Substitutions in an antibody Fv against a Brachyspira PTS subunit

The target was the PTS sugar transporter subunit IIB from Brachyspira, possibly a single domain of it.

Target sequence: MKKILVVCRTGMGTSMLLKIKVEQIISSLNLDAEVYHDVTSAISVYNDIDILITMKDLADEFKGKFPIVIGVASINKEEIKSKILEALK

Starting Fv, with its heavy chain (HC) and light chain (LC) each numbered sequentially: VH: EVQLQQPGPVLVKPGASVRMSCKASGYTFTSSDINWVKQSHGKSLEWIGIINPRYGTTKYNQKFKGKATLTVDTSSSTAYMELNSLTSEDSAVYYCTRYYFDVKVDILIQYWGQGTSVTVSS VL: DVVLTQTPLSLPVNIGDQASISCKSTKSLLNDYGYHFLDWYLQKPGQSPQLLIYLNSNRASGVPDRFSGSGSGTDFTLKISRVEAEDLGVYYCFQNLETPTFGSGTKLEIK

Backbone model:
Amino acid sequence: MKKILVVCRTGMGTSMLLKIKVEQIISSLNLDAEVYHDVTSAISVYNDIDILITMKDLADEFKGKFPIVIGVASINKEEIKSKILEALK
Amino acid sequence: EVQLQQPGPVLVKPGASVRMSCKASGYTFTSSDINWVKQSHGKSLEWIGIINPRYGTTKYNQKFKGKATLTVDTSSSTAYMELNSLTSEDSAVYYCTRYYFDVKVDILIQYWGQGTSVTVSS
Amino acid sequence: DVVLTQTPLSLPVNIGDQASISCKSTKSLLNDYGYHFLDWYLQKPGQSPQLLIYLNSNRASGVPDRFSGSGSGTDFTLKISRVEAEDLGVYYCFQNLETPTFGSGTKLEIK
Repeated sequence: MKKILVVCRTGMGTSMLLKIKVEQIISSLNLDAEVYHDVTSAISVYNDIDILITMKDLADEFKGKFPIVIGVASINKEEIKSKILEALK
Repeated sequence: EVQLQQPGPVLVKPGASVRMSCKASGYTFTSSDINWVKQSHGKSLEWIGIINPRYGTTKYNQKFKGKATLTVDTSSSTAYMELNSLTSEDSAVYYCTRYYFDVKVDILIQYWGQGTSVTVSS
Repeated sequence: DVVLTQTPLSLPVNIGDQASISCKSTKSLLNDYGYHFLDWYLQKPGQSPQLLIYLNSNRASGVPDRFSGSGSGTDFTLKISRVEAEDLGVYYCFQNLETPTFGSGTKLEIK
């Protein structure tokens, strides 16, 4: 089972929305994953995350801190899905 | 079926502490956050905070920092809230709640406990 | 903190009337990606609150289509096209763009 963390700088509501989009994608890909969401200030307590998903402007800050770090430009399911598939290759 | 079970009413004295439970069933407890909400009689609802059951991470409304402490026991699928230094202003109904997005039908569902009524009386 | 002000505080209606409830925010609830973080709740007498509308205009599970949400920025409206007895109770708006806060409440009651 993959563990996915979604973080946004703008608060818990926006990260929850991004989590929902990721859950829809995970379901459509039939992947075995759990998805969590939080704000960036809490990220250090997440010690068993396989994939971090965040906005593109934040992604470089976390490079090397997680096995996979995905930056997205928008809350758009097709963009997010494409980046998840590329990262899992 | 998903349930959040909360205990019935409690009567406590000023200055004491109370810990109330929220026992979850019907889903994987660690997969979803638990929120806590206060409702004083004749007043609006106030968000207290949220806890992630897997990682123990919390966020609090600043108004409740130092008043409320959120914890979980994953072995019993139970979330807890402790209120310290109780005053009459803490008399309220306290709810636990969780969101669930059902990806099969693309619908957001929110589950609420029945609420625990806390009465602080001398 | 974001303050949500509801009007009216009490809304007496007859069964079958249209009802309209306003929620005004001290801060825009539009995020950077075009979503309005404003939800609506109903609390029926003796019950826990229940989610009606999320993200301004999406009906939650089991909510009839006579309920609709609209608005943008700082101004939001919940409409009930034909009030039924089961719709009576207190309506709250709610935001979670920032630290979550609830509106002051609007009591929908029979004249």

All structures and binding changes described here were computed predictions, and none was measured.

The first round made HC Y55->W in CDR-H2, where the tyrosine lay against target Y36, Y46 and D48 and hydrogen-bonded to D48. The variant came out far behind the starting design in the prediction. Tryptophan touched target Y46, N47 and I49 but left Y36 and D48, and HC K59 lost its salt bridge to target D38. The larger ring apparently fitted this setting poorly.

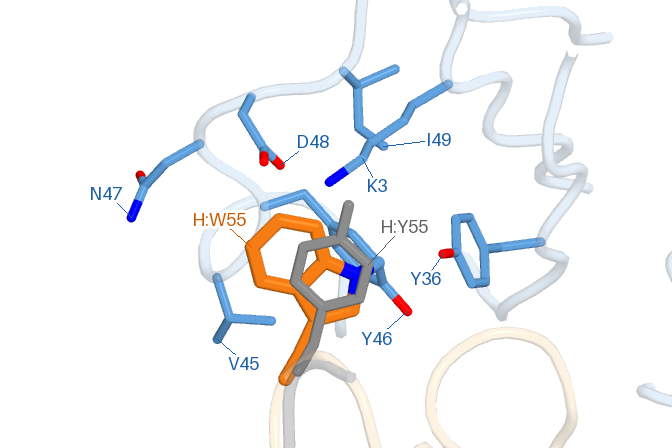
HC Y55->W near target Y36, Y46, N47, D48 and I49, with the old side chain in gray, the new one in orange and target residues in blue. Throughout, dashed lines are the polar contacts of just the one model drawn; some don't hold up in repeat predictions, and the text doesn't count them.

Next came HC Y99->N in CDR-H3, replacing a ring that rested on M16 in a target helix. Predicted binding was essentially unchanged. Asparagine still reached M16, suggesting that this contact did not need an aromatic ring.

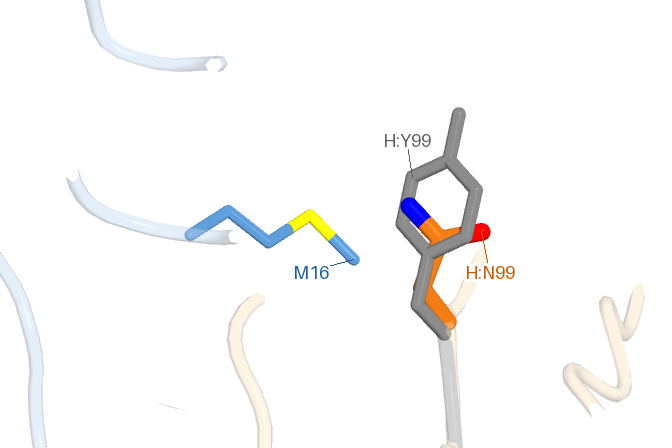
HC Y99->N beside target M16.

HC S31->R altered a CDR-H1 serine that had no consistent contact with the target. This design was predicted to bind more tightly and became the incumbent. Arginine lay against E34 on a target strand and formed a salt bridge with it. Its length and positive charge probably suited an acidic side chain that serine could not reach.

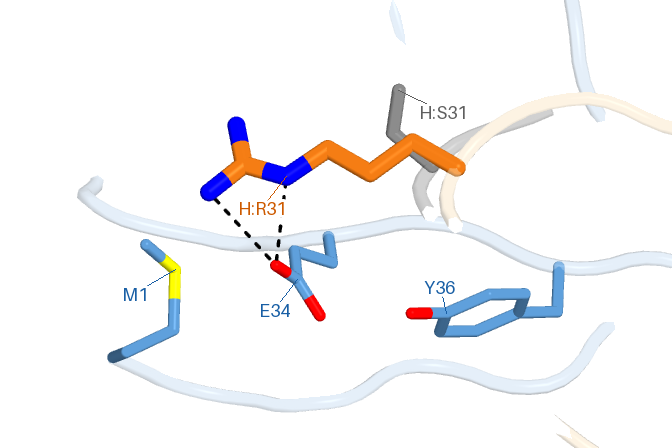
HC S31->R with target M1, E34 and Y36.

In CDR-H2, HC R54->T replaced an arginine that leaned on target K3 and Y36 and formed a salt bridge with D48, while sitting close to the like charge of K3. The variant was expected to be a weaker binder than the incumbent. Threonine kept only the Y36 contact. Both the salt bridge and the likely repulsion were gone, so the contacts alone did not settle the cause.

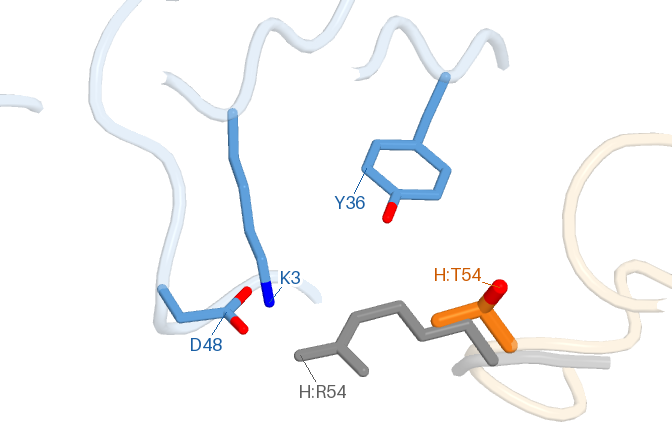
HC R54->T with target K3, Y36 and D48.

The CDR-H3 phenylalanine changed by HC F101->L lay across I20 and Q24, a turn apart on a target helix. The prediction put leucine behind the incumbent. It touched the same residues, but a branched side chain may have covered them less well than a flat ring.

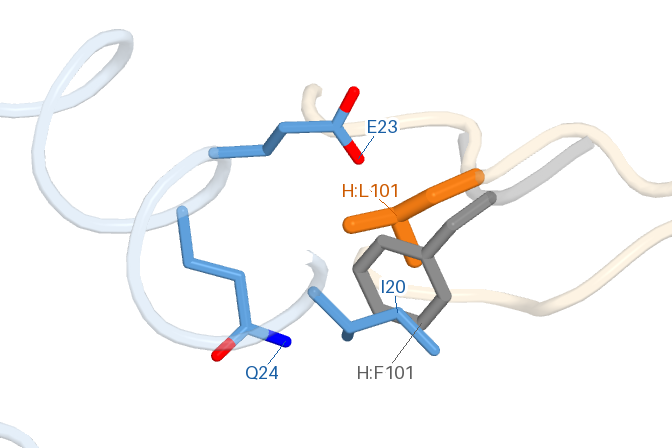
HC F101->L against target I20, E23 and Q24.

LC Y33->I removed a CDR-L1 tyrosine that contacted target T14, M55, S74 and I75. Weaker binding was predicted. Isoleucine kept I75 and picked up L17 but lost the rest, and its purely nonpolar contacts seemingly did not make up the difference.

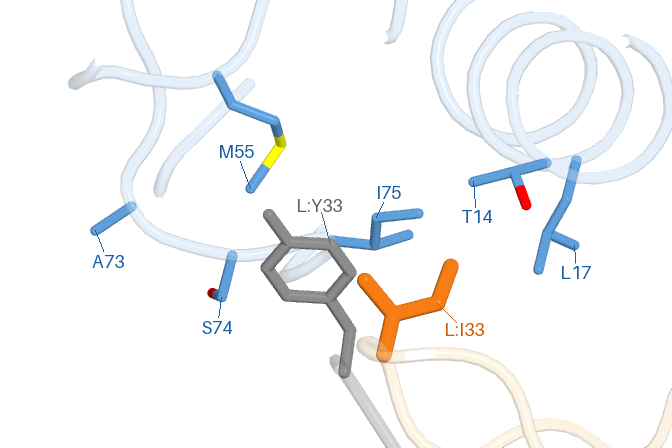
LC Y33->I among target T14, L17, M55, S74 and I75.

The same tyrosine, with the same neighbours, was then changed by LC Y33->D. This variant came out level with the incumbent in the prediction and was not kept. Aspartate touched target S74 and I75 and hydrogen-bonded to the I75 backbone, while LC N96 settled against target G13. That hydrogen bond, which an isoleucine side chain cannot make, may have offset the loss of the ring.

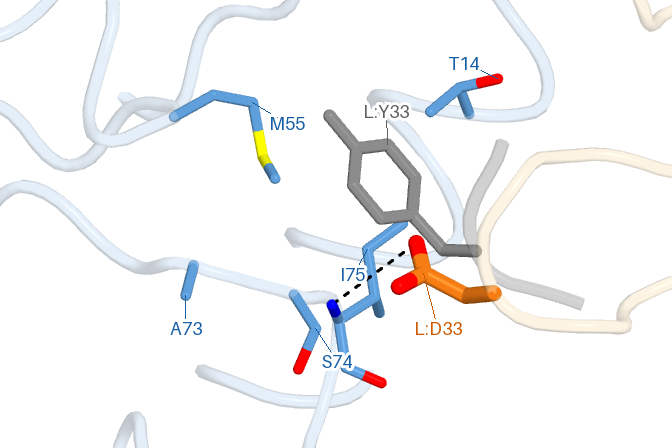
LC Y33->D among target T14, M55, S74 and I75.

LC P100->M changed a CDR-L3 proline that made no lasting contact with the target. Predicted binding hardly moved. Methionine found no steady partner either, which probably explained the indifference.

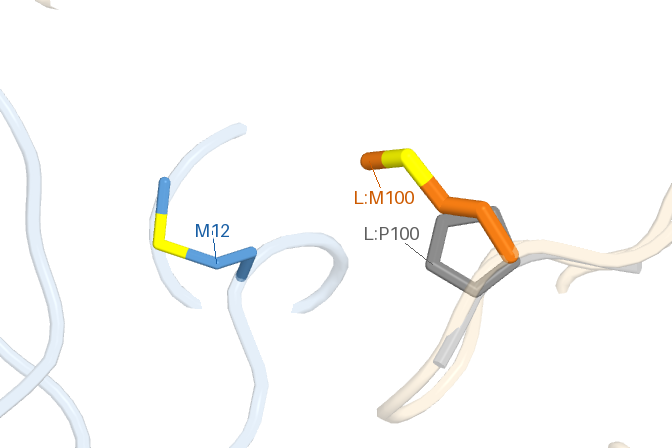
LC P100->M with target M12.

HC R54->G removed the side chain that had met target K3, Y36 and D48. The variant was expected to bind about as well as the incumbent, which stayed in place. Glycine made no stable contact, and LC Y33 lost touch with target S74. The salt bridge to D48 thus seemed dispensable, perhaps because repulsion from K3 cancelled its benefit. Threonine's poorer showing may have reflected its branched shape in this loop rather than the missing charge.

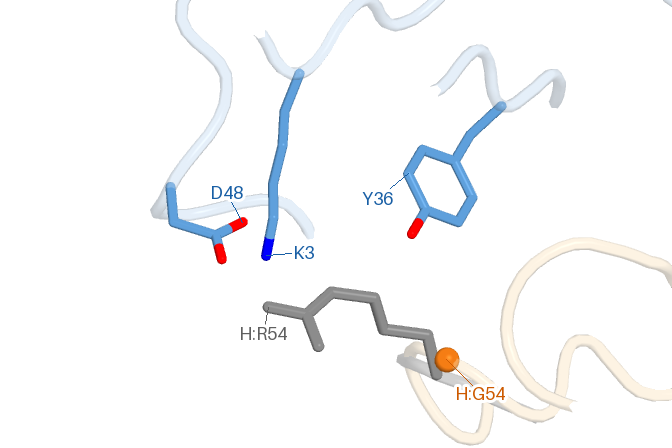
HC R54->G with target K3, Y36 and D48.

HC Y55->L put an aliphatic side chain in place of the tyrosine that met target Y36, Y46 and D48. The design was predicted to bind much more weakly. Leucine held no steady contact, and the whole pose shifted. HC R31 lost target E34 and HC R54 moved away from K3, while LC Y33 and LC Y35 reached target A73 and S74, respectively. A ring able to donate a hydrogen bond appeared to help anchor the Fv here.

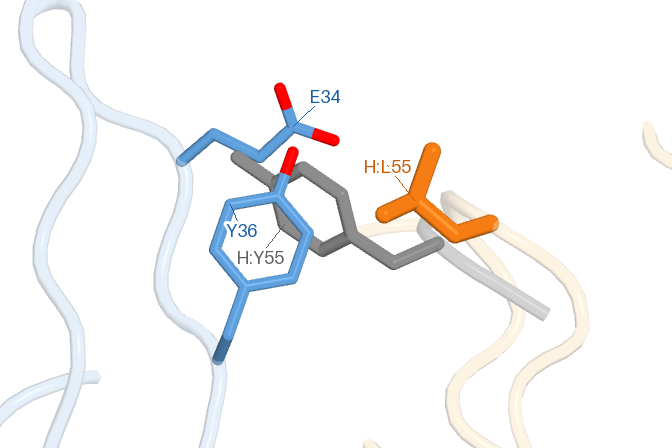
HC Y55->L near target E34 and Y36, with the old binder laid onto the new pose.

In CDR-L2, LC L55->Y replaced a leucine that only grazed target L17. The prediction showed no real difference, and leucine stayed. Tyrosine made fuller contact with L17, and LC Y35 gained a hydrogen bond to target K21. Why these additions brought no benefit was unclear.

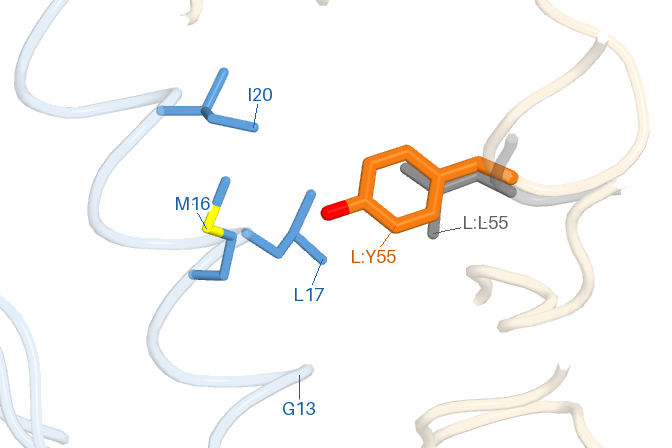
LC L55->Y beside target G13, M16, L17 and I20.

HC F101->Y added a hydroxyl to the ring lying on target I20 and Q24. It came out behind in the prediction. Tyrosine kept both neighbours and even hydrogen-bonded to Q24, but that bond may not have repaid the cost of drawing the hydroxyl out of water. Together with leucine, this suggested a preference for a plain nonpolar ring.

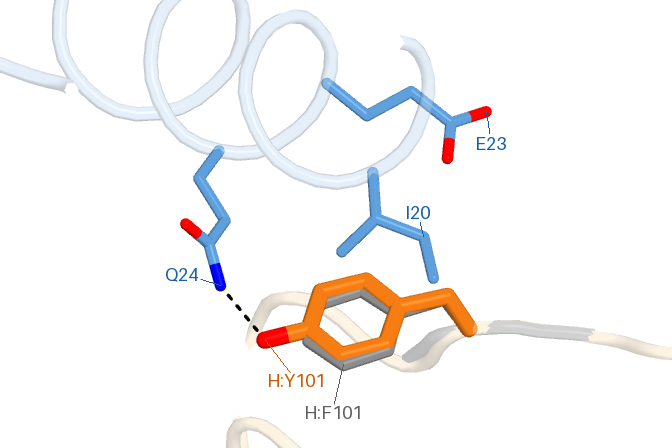
HC F101->Y against target I20, E23 and Q24.

LC F37->I changed a CDR-L1 phenylalanine that covered G13, T14 and L17 at the start of a target helix. The variant was expected to be a stronger binder and became the incumbent, carrying HC S31->R with it. Isoleucine touched only G13, but LC N96 now also rested on G13, and LC L97 formed a main-chain hydrogen bond with the backbone of target G11. HC T57 lost hydrogen bonds to target D38 and Y46. The smaller side chain plausibly let CDR-L3 approach the glycines, which have no side chains to shield their backbone.

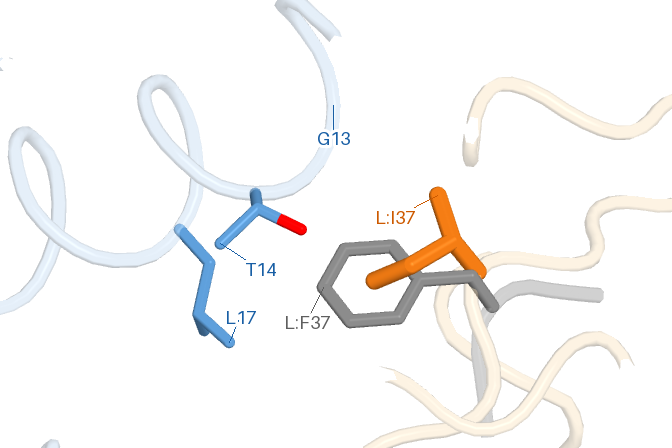
LC F37->I with target G13, T14 and L17.

HC N52->Q lengthened a CDR-H2 amide that hydrogen-bonded to target Y46. It came out ahead in the prediction and joined the earlier accepted substitutions in a new incumbent. Glutamine lay against target Y36 instead, while HC T57 regained its hydrogen bond to Y46 and nestled against that residue. The extra methylene may have let the loop engage both target tyrosines more fully.

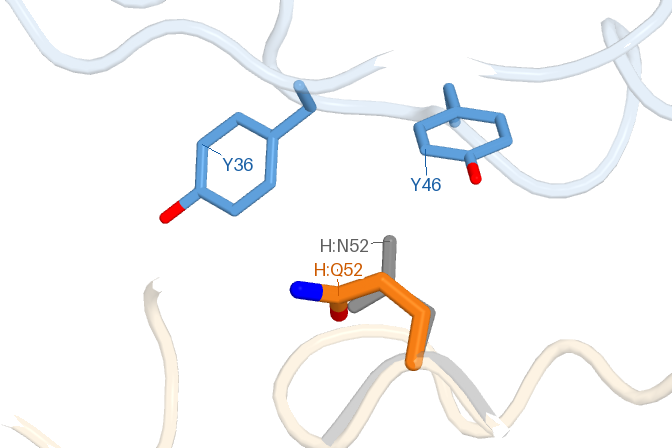
HC N52->Q with target Y36 and Y46.

HC R31->I replaced the arginine that lay along target E34 and formed a salt bridge with it. Predicted binding stayed about the same, so arginine was retained. Isoleucine still touched E34 without any charge pairing. The earlier gain over serine may therefore have owed as much to simple contact as to charge, although the background had since changed.

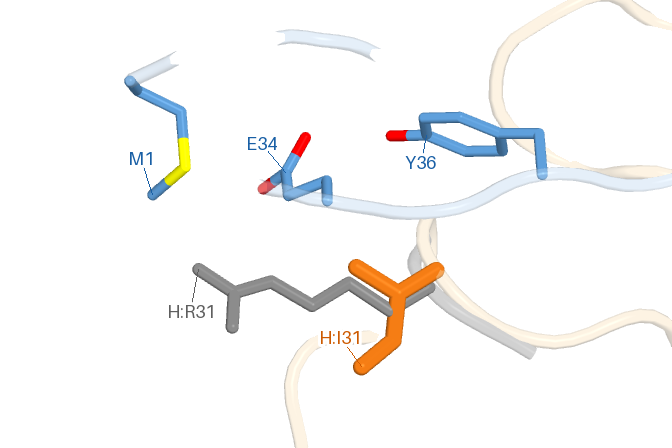
HC R31->I with target M1, E34 and Y36.

HC Y55->W was tried again on this incumbent, whose tyrosine still touched target Y36 and Y46 and hydrogen-bonded to D48. This time it came out about even in the prediction, and tyrosine stayed. Tryptophan held on to target Y36 and Y46, reached I49 and hydrogen-bonded to the N47 backbone. The intervening substitutions apparently let the larger ring sit differently, though no variant showed which was responsible.

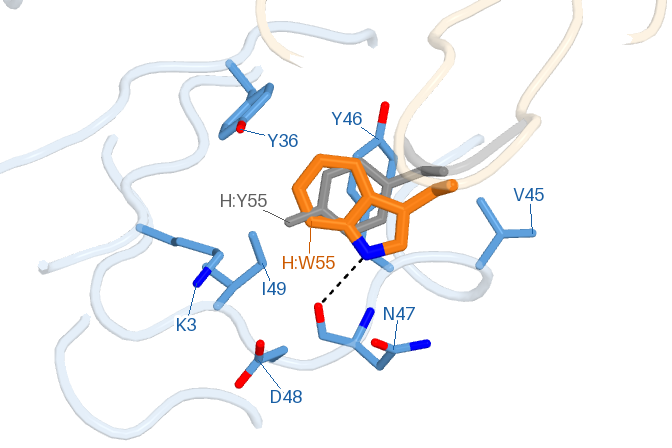
HC Y55->W in the later background, near target Y36, Y46, N47, D48 and I49.

The best design overall combined HC S31->R/HC N52->Q/LC F37->I. It was predicted to bind much more tightly than the starting Fv, with a confidently modelled interface.

Final sequence: VH: EVQLQQPGPVLVKPGASVRMSCKASGYTFTRSDINWVKQSHGKSLEWIGIIQPRYGTTKYNQKFKGKATLTVDTSSSTAYMELNSLTSEDSAVYYCTRYYFDVKVDILIQYWGQGTSVTVSS VL: DVVLTQTPLSLPVNIGDQASISCKSTKSLLNDYGYHILDWYLQKPGQSPQLLIYLNSNRASGVPDRFSGSGSGTDFTLKISRVEAEDLGVYYCFQNLETPTFGSGTKLEIK

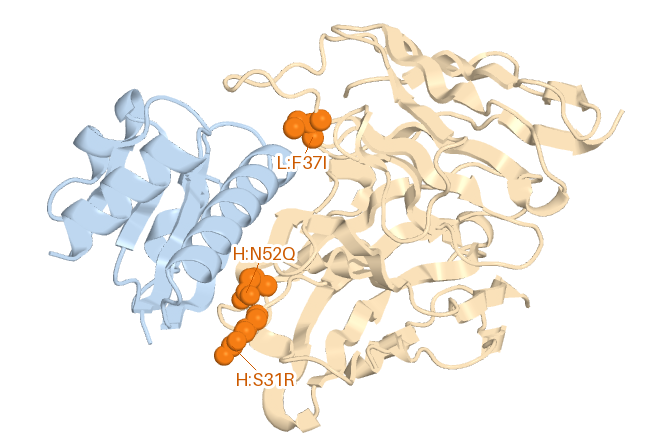
The whole final complex, with the target in pale blue, the binder in pale orange and side chains that differ from the start as orange spheres.

For this target, the predictions favored a hydrogen-bonding aromatic at HC 55 against target Y36, Y46 and D48, with tyrosine the dependable choice and glutamine nearby at HC 52. They favored phenylalanine at HC 101 over target I20 and Q24, and a side chain at HC 31 large enough to reach target E34, not necessarily a charged one. At LC 37 they preferred the smaller isoleucine, with CDR-L3 pairing with the target backbone at G11 and G13. LC 33 accepted tyrosine or aspartate beside target I75, while HC 99, LC 55 and LC 100 tolerated the substitutions tried. The predictions argued against leucine at HC 55, leucine or tyrosine at HC 101, threonine at HC 54 and isoleucine at LC 33, and against tryptophan at HC 55 in the starting background.